The starting design is a 90-residue minibinder modelled against 5-formyltetrahydrofolate cyclo-ligase from Hyphomicrobiales.

Target sequence: MRRSALARRKAIAPELRSRFTERLVREGLRLADRWSPAIVSGFYPIREEPDVLALLSALADRGFDIALPVVTARGTHLDFRLWLPGEPTALGAMGIPEPLPEAPAVDPDLLFTPLAAFDRRGRRLGYGAGYYDRSLARLRALKPIRAVGVAYGVCEVASVPYEAHDQLLDAIVTEQETIFVSER

Starting binder sequence: MTKKQYETVIKIIKRLEKLRKGKARRIAKMFERLLRMYGKGRKPPFIVYVDGKEKTFDDPGEVLLFVLKYHKKKLDEYDPELRKLFDELM

Folding the sequences together gives this model.
Amino acid sequence: MRRSALARRKAIAPELRSRFTERLVREGLRLADRWSPAIVSGFYPIREEPDVLALLSALADRGFDIALPVVTARGTHLDFRLWLPGEPTALGAMGIPEPLPEAPAVDPDLLFTPLAAFDRRGRRLGYGAGYYDRSLARLRALKPIRAVGVAYGVCEVASVPYEAHDQLLDAIVTEQETIFVSER
Amino acid sequence: MTKKQYETVIKIIKRLEKLRKGKARRIAKMFERLLRMYGKGRKPPFIVYVDGKEKTFDDPGEVLLFVLKYHKKKLDEYDPELRKLFDELM
């Protein structure tokens, strides 16, 4: 499942990536207006992923606080640090850019999450390390949050294998639609 | 970064804090973080993602000055004192 979804994602044309990035910005702003978060997190895009940082920049221009994830250890939840778009990053343990250690740690309440596959019931298949499941579980124990999957439509599957401890998405944004999993 | 530039960055931060705008305060706090990074001599690389592209810097002073110039363009209010201070940074 994960390999075949990722293979389909690799076939994405660069033009589609640009169109999705534009839609992601529009839809992400609409979701932020809808849910009025204090702190919005995204992720540093890799490979063919849409430019979530463009969305984060637009949100920052609207006055939202922005955060990016930091990997501290295997088998743990992510930390999130404030990050102003355009601020420098350093490579983290996974070789992905992360906010500098001088940035304060925060707990986001709207999270744009990466994924390898999703279904319409809000199940998601990550990259195998469980960072977002642990992070969403921790954050949901502290306060109300919203988790939004960001994925191309080709990453949709009929059913993602689900375990009782897995954390569901509240919405999924693709290049063609926004899927609301729960209306409340 | 020169001593004069460093002093100008401090003046920019103080002016941003006085503007009583959320965007200016966020930029000022980010600049304060960058001064701490500069003072600690953190090791490169420093990666900045702007306009859909990565830029990599090996010097903390260079990345600080680059980021200040980038965020100058993001300020949407006219402030003659800030403009003067940014011009002095050049």

The binder's second and third helices gather around a target loop running from Leu84 to Pro88, while its first strand pairs with the backbone of target Thr89. Around this largely nonpolar center, basic binder side chains form salt bridges with target Asp61, Asp65, Glu87 and Glu102. All structures and effects on binding described here come from computational prediction, not from experiment. Each mutant is compared with the reference, the best design up to that point, and every replacement is in the binder.

## Mutant 1

His71Phe, in the third helix, is predicted to boost binding. The histidine rests against target Leu84 and hydrogen-bonds to the backbone of target Pro85. Phenylalanine gives up that bond but lies against both Leu84 and Gly86 of the target, suggesting that a nonpolar ring suits this loop. Elsewhere, binder Pro45 gains contact with target Leu91, while binder Val48 and Tyr49 lose some contacts. This mutant becomes the reference.

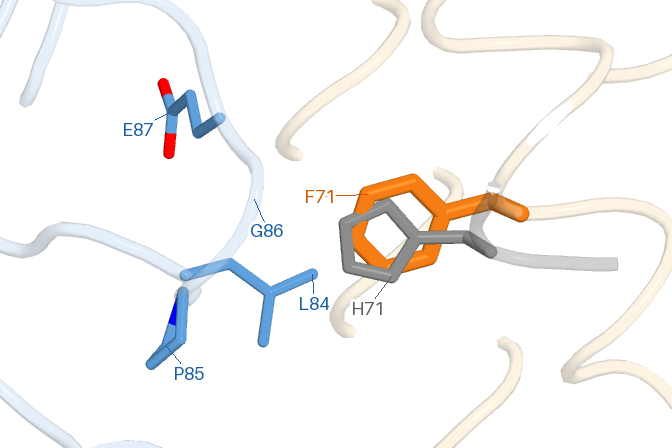
His71Phe beside target Leu84, Pro85 and Gly86, with the old side chain in gray, the new one in orange and target residues in blue. Only one of the repeated predictions is pictured each time, with dashes for its possible hydrogen bonds; only those that persist from model to model count as bonds in the text.

## Mutant 2

With Arg26Glu/Arg36Ser/Lys40Glu/Val50Ala, predicted affinity decreases sharply. In the second helix, binder Arg26 forms a salt bridge with target Asp65 and a hydrogen bond to the backbone of target Gly63; glutamate loses these and meets target Pro104 instead. Binder Glu40 brings a like charge near target Glu102, Ser36 makes no lasting contact, and Ala50 touches target Pro88. The charge reversals plausibly conflict with this acidic surface, although neither is tested alone.

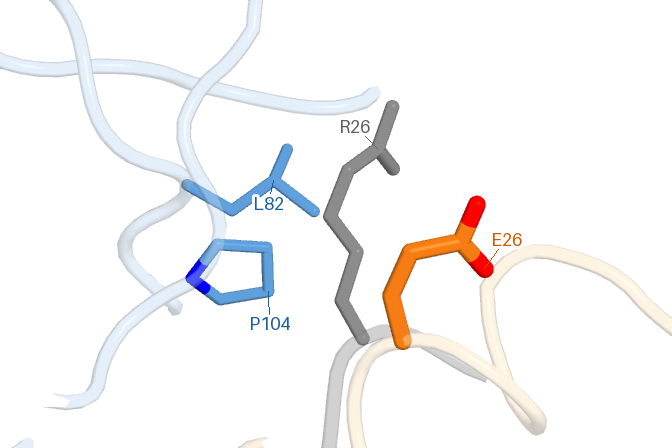
Arg26Glu with target Leu82 and Pro104, the old binder superimposed on the new pose.

## Mutant 3

Arg26Lys/Ile27Val/Tyr49His/Lys73Arg outperforms the reference in silico. Binder Lys26 preserves the bonds to target Gly63 and Asp65, and His49, on the first strand, lies against target Leu53 as the tyrosine does. Binder position 27 still only grazes target Leu84, and position 73 has no persistent partner. These similar contacts do not explain the gain. All four replacements join Phe71 in the new reference.

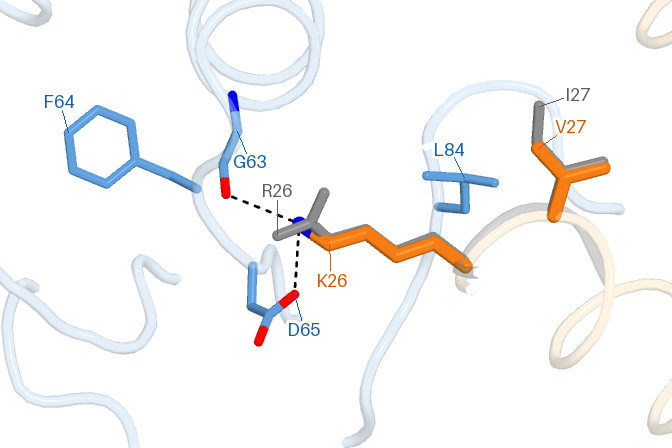
Arg26Lys and Ile27Val near target Gly63, Phe64, Asp65 and Leu84.

## Mutant 4

Phe46Tyr is predicted to diminish binding and is discarded. It adds a hydroxyl to a first-strand ring that only brushes target Thr89 in either form. Binder Ile47 gains contact with target Pro97, so the interface offers no evident reason for the decline.

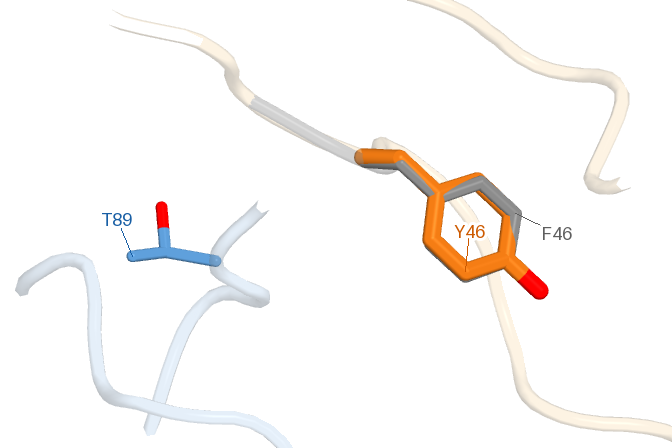
Phe46Tyr next to target Thr89.

## Mutant 5

Lys26Leu/Arg33Lys/Ile47Phe/Glu54Asp underperforms severely in silico. The mutant cannot be placed reliably on the target, so only the old contacts offer clues. Leucine cannot keep the salt bridge to target Asp65, and the shorter side chains at binder positions 33 and 54 may struggle to reach target Glu87 and Tyr44. Phenylalanine may also crowd the strand pairing beside target Leu91. The reference is retained.

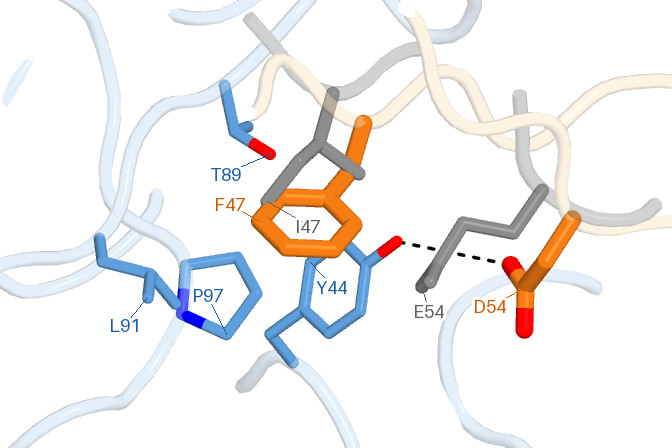
Ile47Phe and Glu54Asp with target Tyr44, Thr89, Leu91 and Pro97.

## Mutant 6

Val67Ala leaves predicted affinity essentially unchanged. Alanine still touches target Pro88 from the third helix, and binder Ile47 and Val50 pick up contacts with target Pro97 and Gly86, respectively. Valine's extra bulk appears dispensable, but with no gain from removing it, Val67 stays.

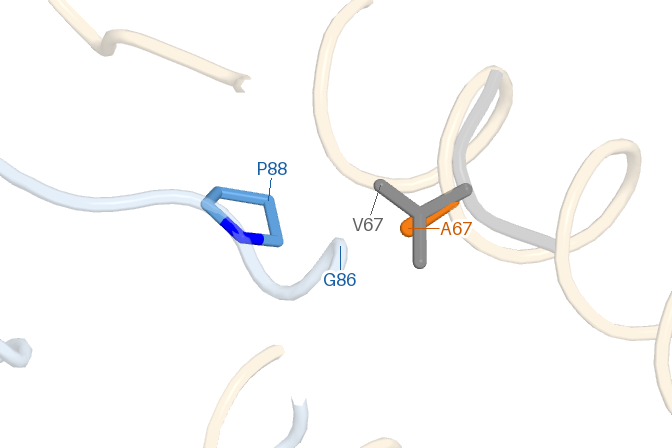
Val67Ala beside target Gly86 and Pro88.

## Mutant 7

A large loss of binding is predicted for Met30Arg/Leu34Met/His49Phe/Lys74Tyr, and no dependable arrangement of the complex emerges. In the reference, binder Met30 lies across target Leu84 and Glu87, and binder Lys74 pairs with target Asp61. Putting a charge into the former site and removing one from the latter could both be costly. Their effects cannot be separated from those of the replacements facing target Pro88 and Leu53.

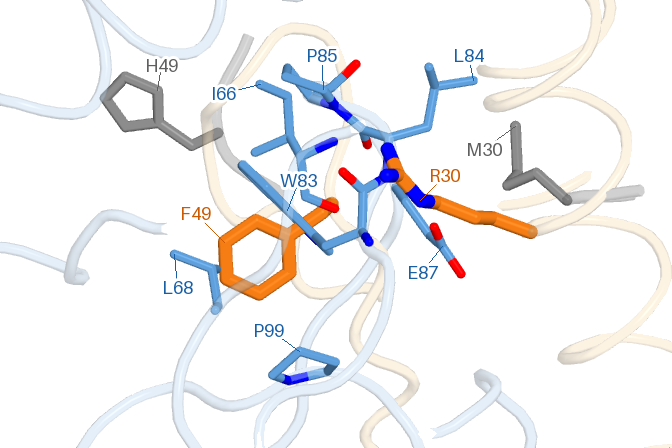
Met30Arg and His49Phe, with the mutant overlaid on the reference pose, among target residues including Trp83, Leu84 and Glu87.

## Mutant 8

Predicted affinity decreases with Met30Ile, in the second helix. Isoleucine keeps the contacts with target Leu84 and Glu87, but binder Pro45 loses target Leu91 while new contacts form with target Gly86 and Glu102. Flexible, unbranched methionine may fit this site more easily than a side chain branched near the backbone. Met30 is kept.

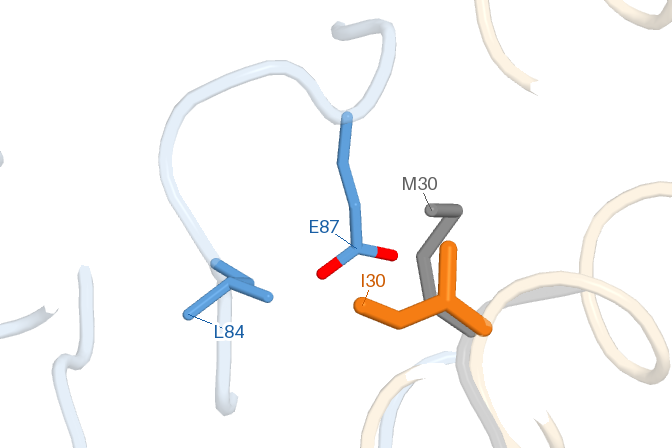
Met30Ile against target Leu84 and Glu87.

## Mutant 9

Arg36His performs on a par with the reference in silico. Arginine at this second-helix position only skims target Glu102, whereas histidine settles against it, as does binder Arg42. The closer packing seems to count for little, and the replacement is not adopted.

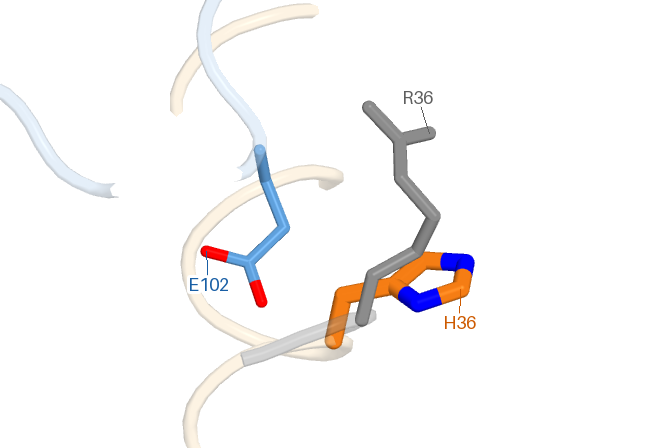
Arg36His near target Glu102.

## Mutant 10

Leu34Ile underperforms in silico. Either isomer reaches target Pro88 from the second helix, and the mutant even adds contacts with target Tyr44, Pro97 and Glu102. No lost contact accounts for the result; moving the branch point may simply spoil the fit against the proline ring.

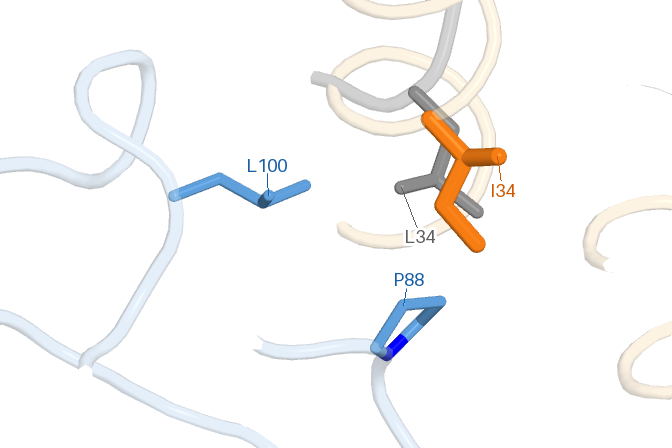
Leu34Ile with target Pro88 and Leu100.

## Mutant 11

Leu34Tyr is predicted to diminish binding greatly. Tyrosine also meets target Pro88, and contacts appear elsewhere with target Tyr44, Gly86 and Ala90. A large ring with a polar tip probably fits poorly in a space suited to leucine. Together with Leu34Ile, this suggests that side-chain shape matters here beyond merely touching the proline. Binder Leu34 remains.

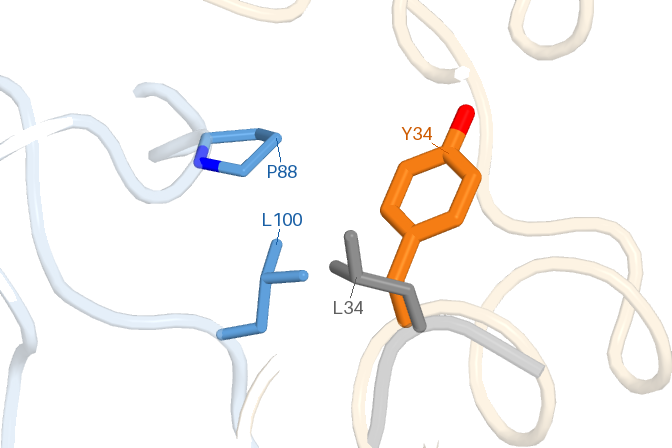
Leu34Tyr with target Pro88 and Leu100.

## Mutant 12

With Lys26Tyr, predicted affinity decreases steeply. The salt bridge to target Asp65 and the hydrogen bond to target Gly63 disappear, leaving a ring in glancing contact with target Asp65 and Leu84. Because this replacement stands alone, it supports the inference that binder position 26 needs a positively charged hydrogen-bond donor.

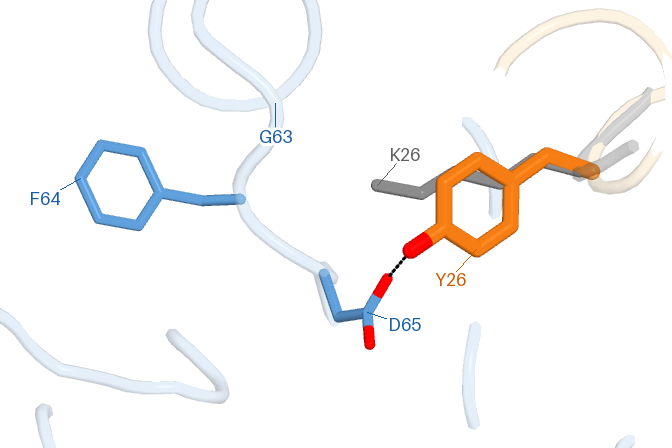
Lys26Tyr beside target Gly63, Phe64 and Asp65.

## Mutant 13

Lys26Ala/Leu34Lys/Lys40Glu/Ile47Leu underperforms by a wide margin in silico, and its position on the target is uncertain. Judging from the reference, alanine removes the partner of target Asp65, lysine brings a charge to target Pro88, and glutamate risks repulsion from target Glu102. Leucine also reshapes the side chain facing target Leu91. Any of these could contribute.

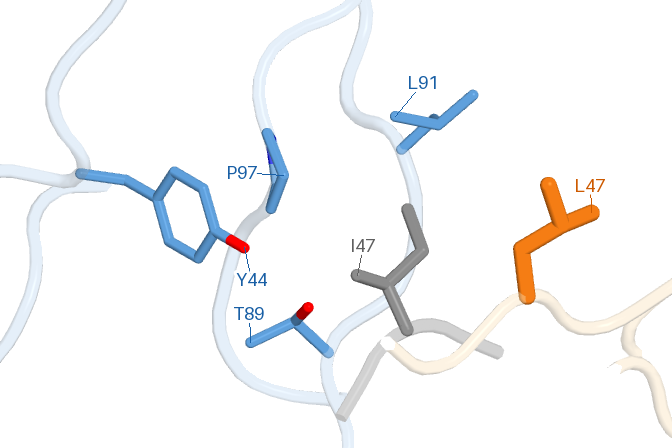
Ile47Leu near target Tyr44, Thr89, Leu91 and Pro97, with the mutant superimposed on the reference pose.

## Mutant 14

Lys23Ala/Lys26Gln/Arg33Gln/Phe71Ala is predicted to diminish binding drastically, and yields no trustworthy model of the complex. It strips positive charges facing target Asp61, Asp65 and Glu87, although the first of these is only lightly touched in the reference. It also removes the ring covering target Leu84 and Gly86. Charge pairing and packing probably both suffer, in unknown proportions.

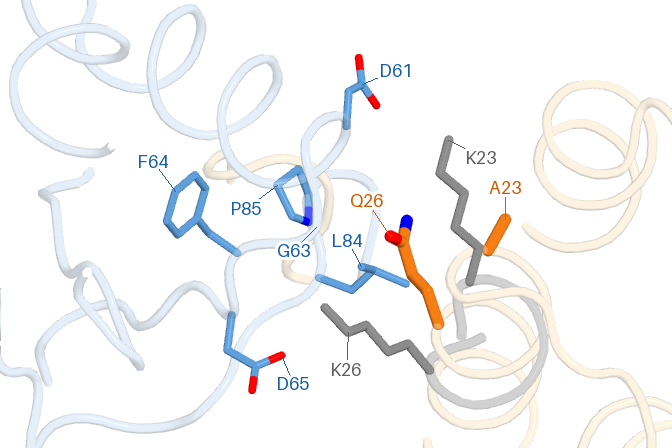
Lys26Gln and Lys23Ala near target Asp61, Gly63 and Asp65, with the mutant overlaid on the reference pose.

## Mutant 15

Phe46His brings a large decrease in predicted affinity. Phenylalanine has only marginal contact with target Thr89, and histidine merely brushes target Pro88, Thr89 and Leu100, so the contacts explain little. Since tyrosine also fares worse here, a wholly nonpolar ring may help support the binder's own structure around the first strand.

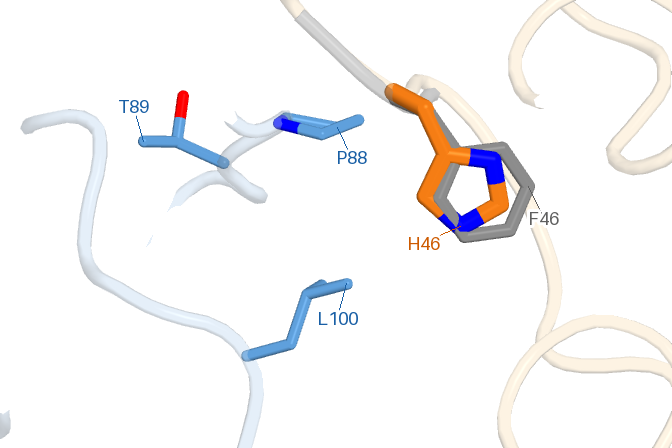
Phe46His with target Pro88, Thr89 and Leu100.

## Mutant 16

Lys26Arg, which restores the starting residue, has no appreciable effect on predicted binding. Arginine makes the same bonds to target Gly63 and Asp65 and adds some packing against the glycine. Either basic residue evidently serves, suggesting that the gain in mutant 3 owes more to its other replacements. The reference keeps Lys26.

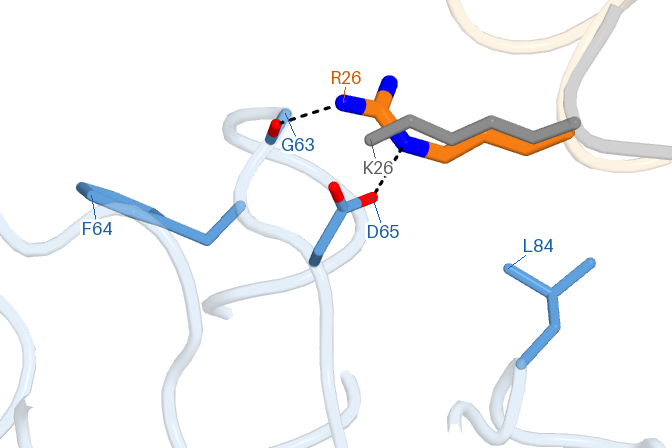
Lys26Arg beside target Gly63, Phe64, Asp65 and Leu84.

## Mutant 17

Ile47Ser is predicted to diminish binding. The hydrogen bonds to target Thr89 survive, since they use the binder's backbone, but neither Ser47 nor nearby binder Pro45 now packs against target Leu91. The strand pairing therefore seems to benefit from nonpolar contact alongside it, which a small polar side chain cannot supply.

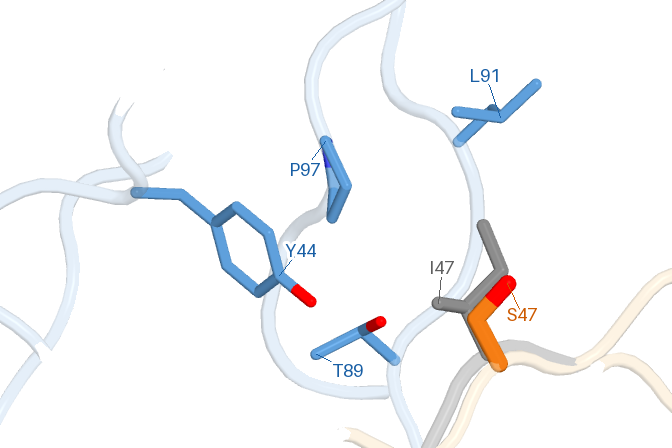
Ile47Ser with target Tyr44, Thr89, Leu91 and Pro97.

## Mutant 18

Arg36His/Glu54Lys/Val63Thr/Phe71Met underperforms the reference in silico. On the binder's second strand, Lys54 loses glutamate's hydrogen bond to target Tyr44. Binder Thr63 still meets target Pro88 but brings a hydroxyl to a nonpolar site, and Met71 keeps the contacts with target Leu84 and Gly86. Binder His36, resting on target Glu102, is neutral on its own, so the cost probably lies among the other three replacements.

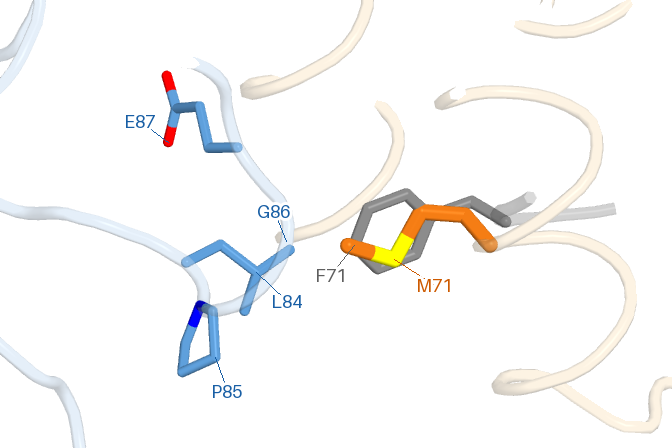
Phe71Met beside target Leu84, Pro85, Gly86 and Glu87.

## The final design

The best design overall is mutant 3, which carries Arg26Lys/Ile27Val/Tyr49His/His71Phe/Lys73Arg relative to the start. It far outperforms the starting design in silico, and its interface is predicted with confidence.

Final binder sequence: MTKKQYETVIKIIKRLEKLRKGKARKVAKMFERLLRMYGKGRKPPFIVHVDGKEKTFDDPGEVLLFVLKYFKRKLDEYDPELRKLFDELM

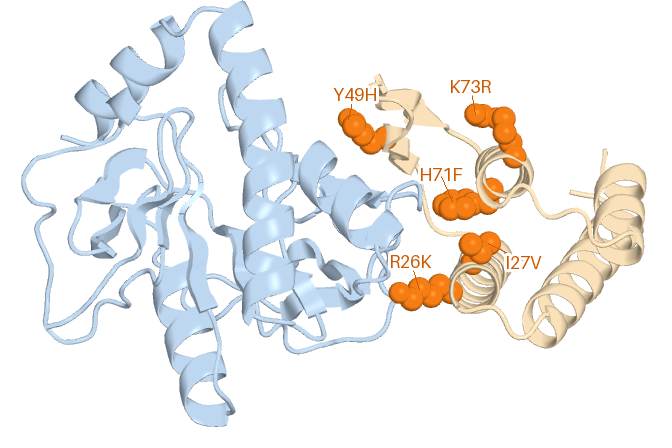
The whole final complex, with the target in pale blue, the binder in pale orange and side chains that differ from the start as orange spheres.

The predictions favor a binder that fits nonpolar side chains closely around the target loop from Leu84 to Pro88. On the binder, this means methionine over isoleucine at 30, leucine over isoleucine or tyrosine at 34, and phenylalanine over histidine at 71. Binder Val63 and Val67 complete the packing around target Pro88, with alanine tolerated at 67. The first strand pairs with target Thr89 and does best with Ile47 against target Leu91 and with phenylalanine at binder position 46.

Around this center, the clearest predicted preference is for lysine or arginine at binder position 26, engaging target Gly63 and Asp65. The favored design also pairs binder Arg33, Arg42 and Lys74 with target Glu87, Glu102 and Asp61, and binder Glu54 with target Tyr44, although their individual contributions are untested. The predictions argue against removing positive charge or adding negative charge opposite the target's acidic residues, placing polar side chains at binder positions 46 and 47, and changing the shape of the leucine that meets target Pro88.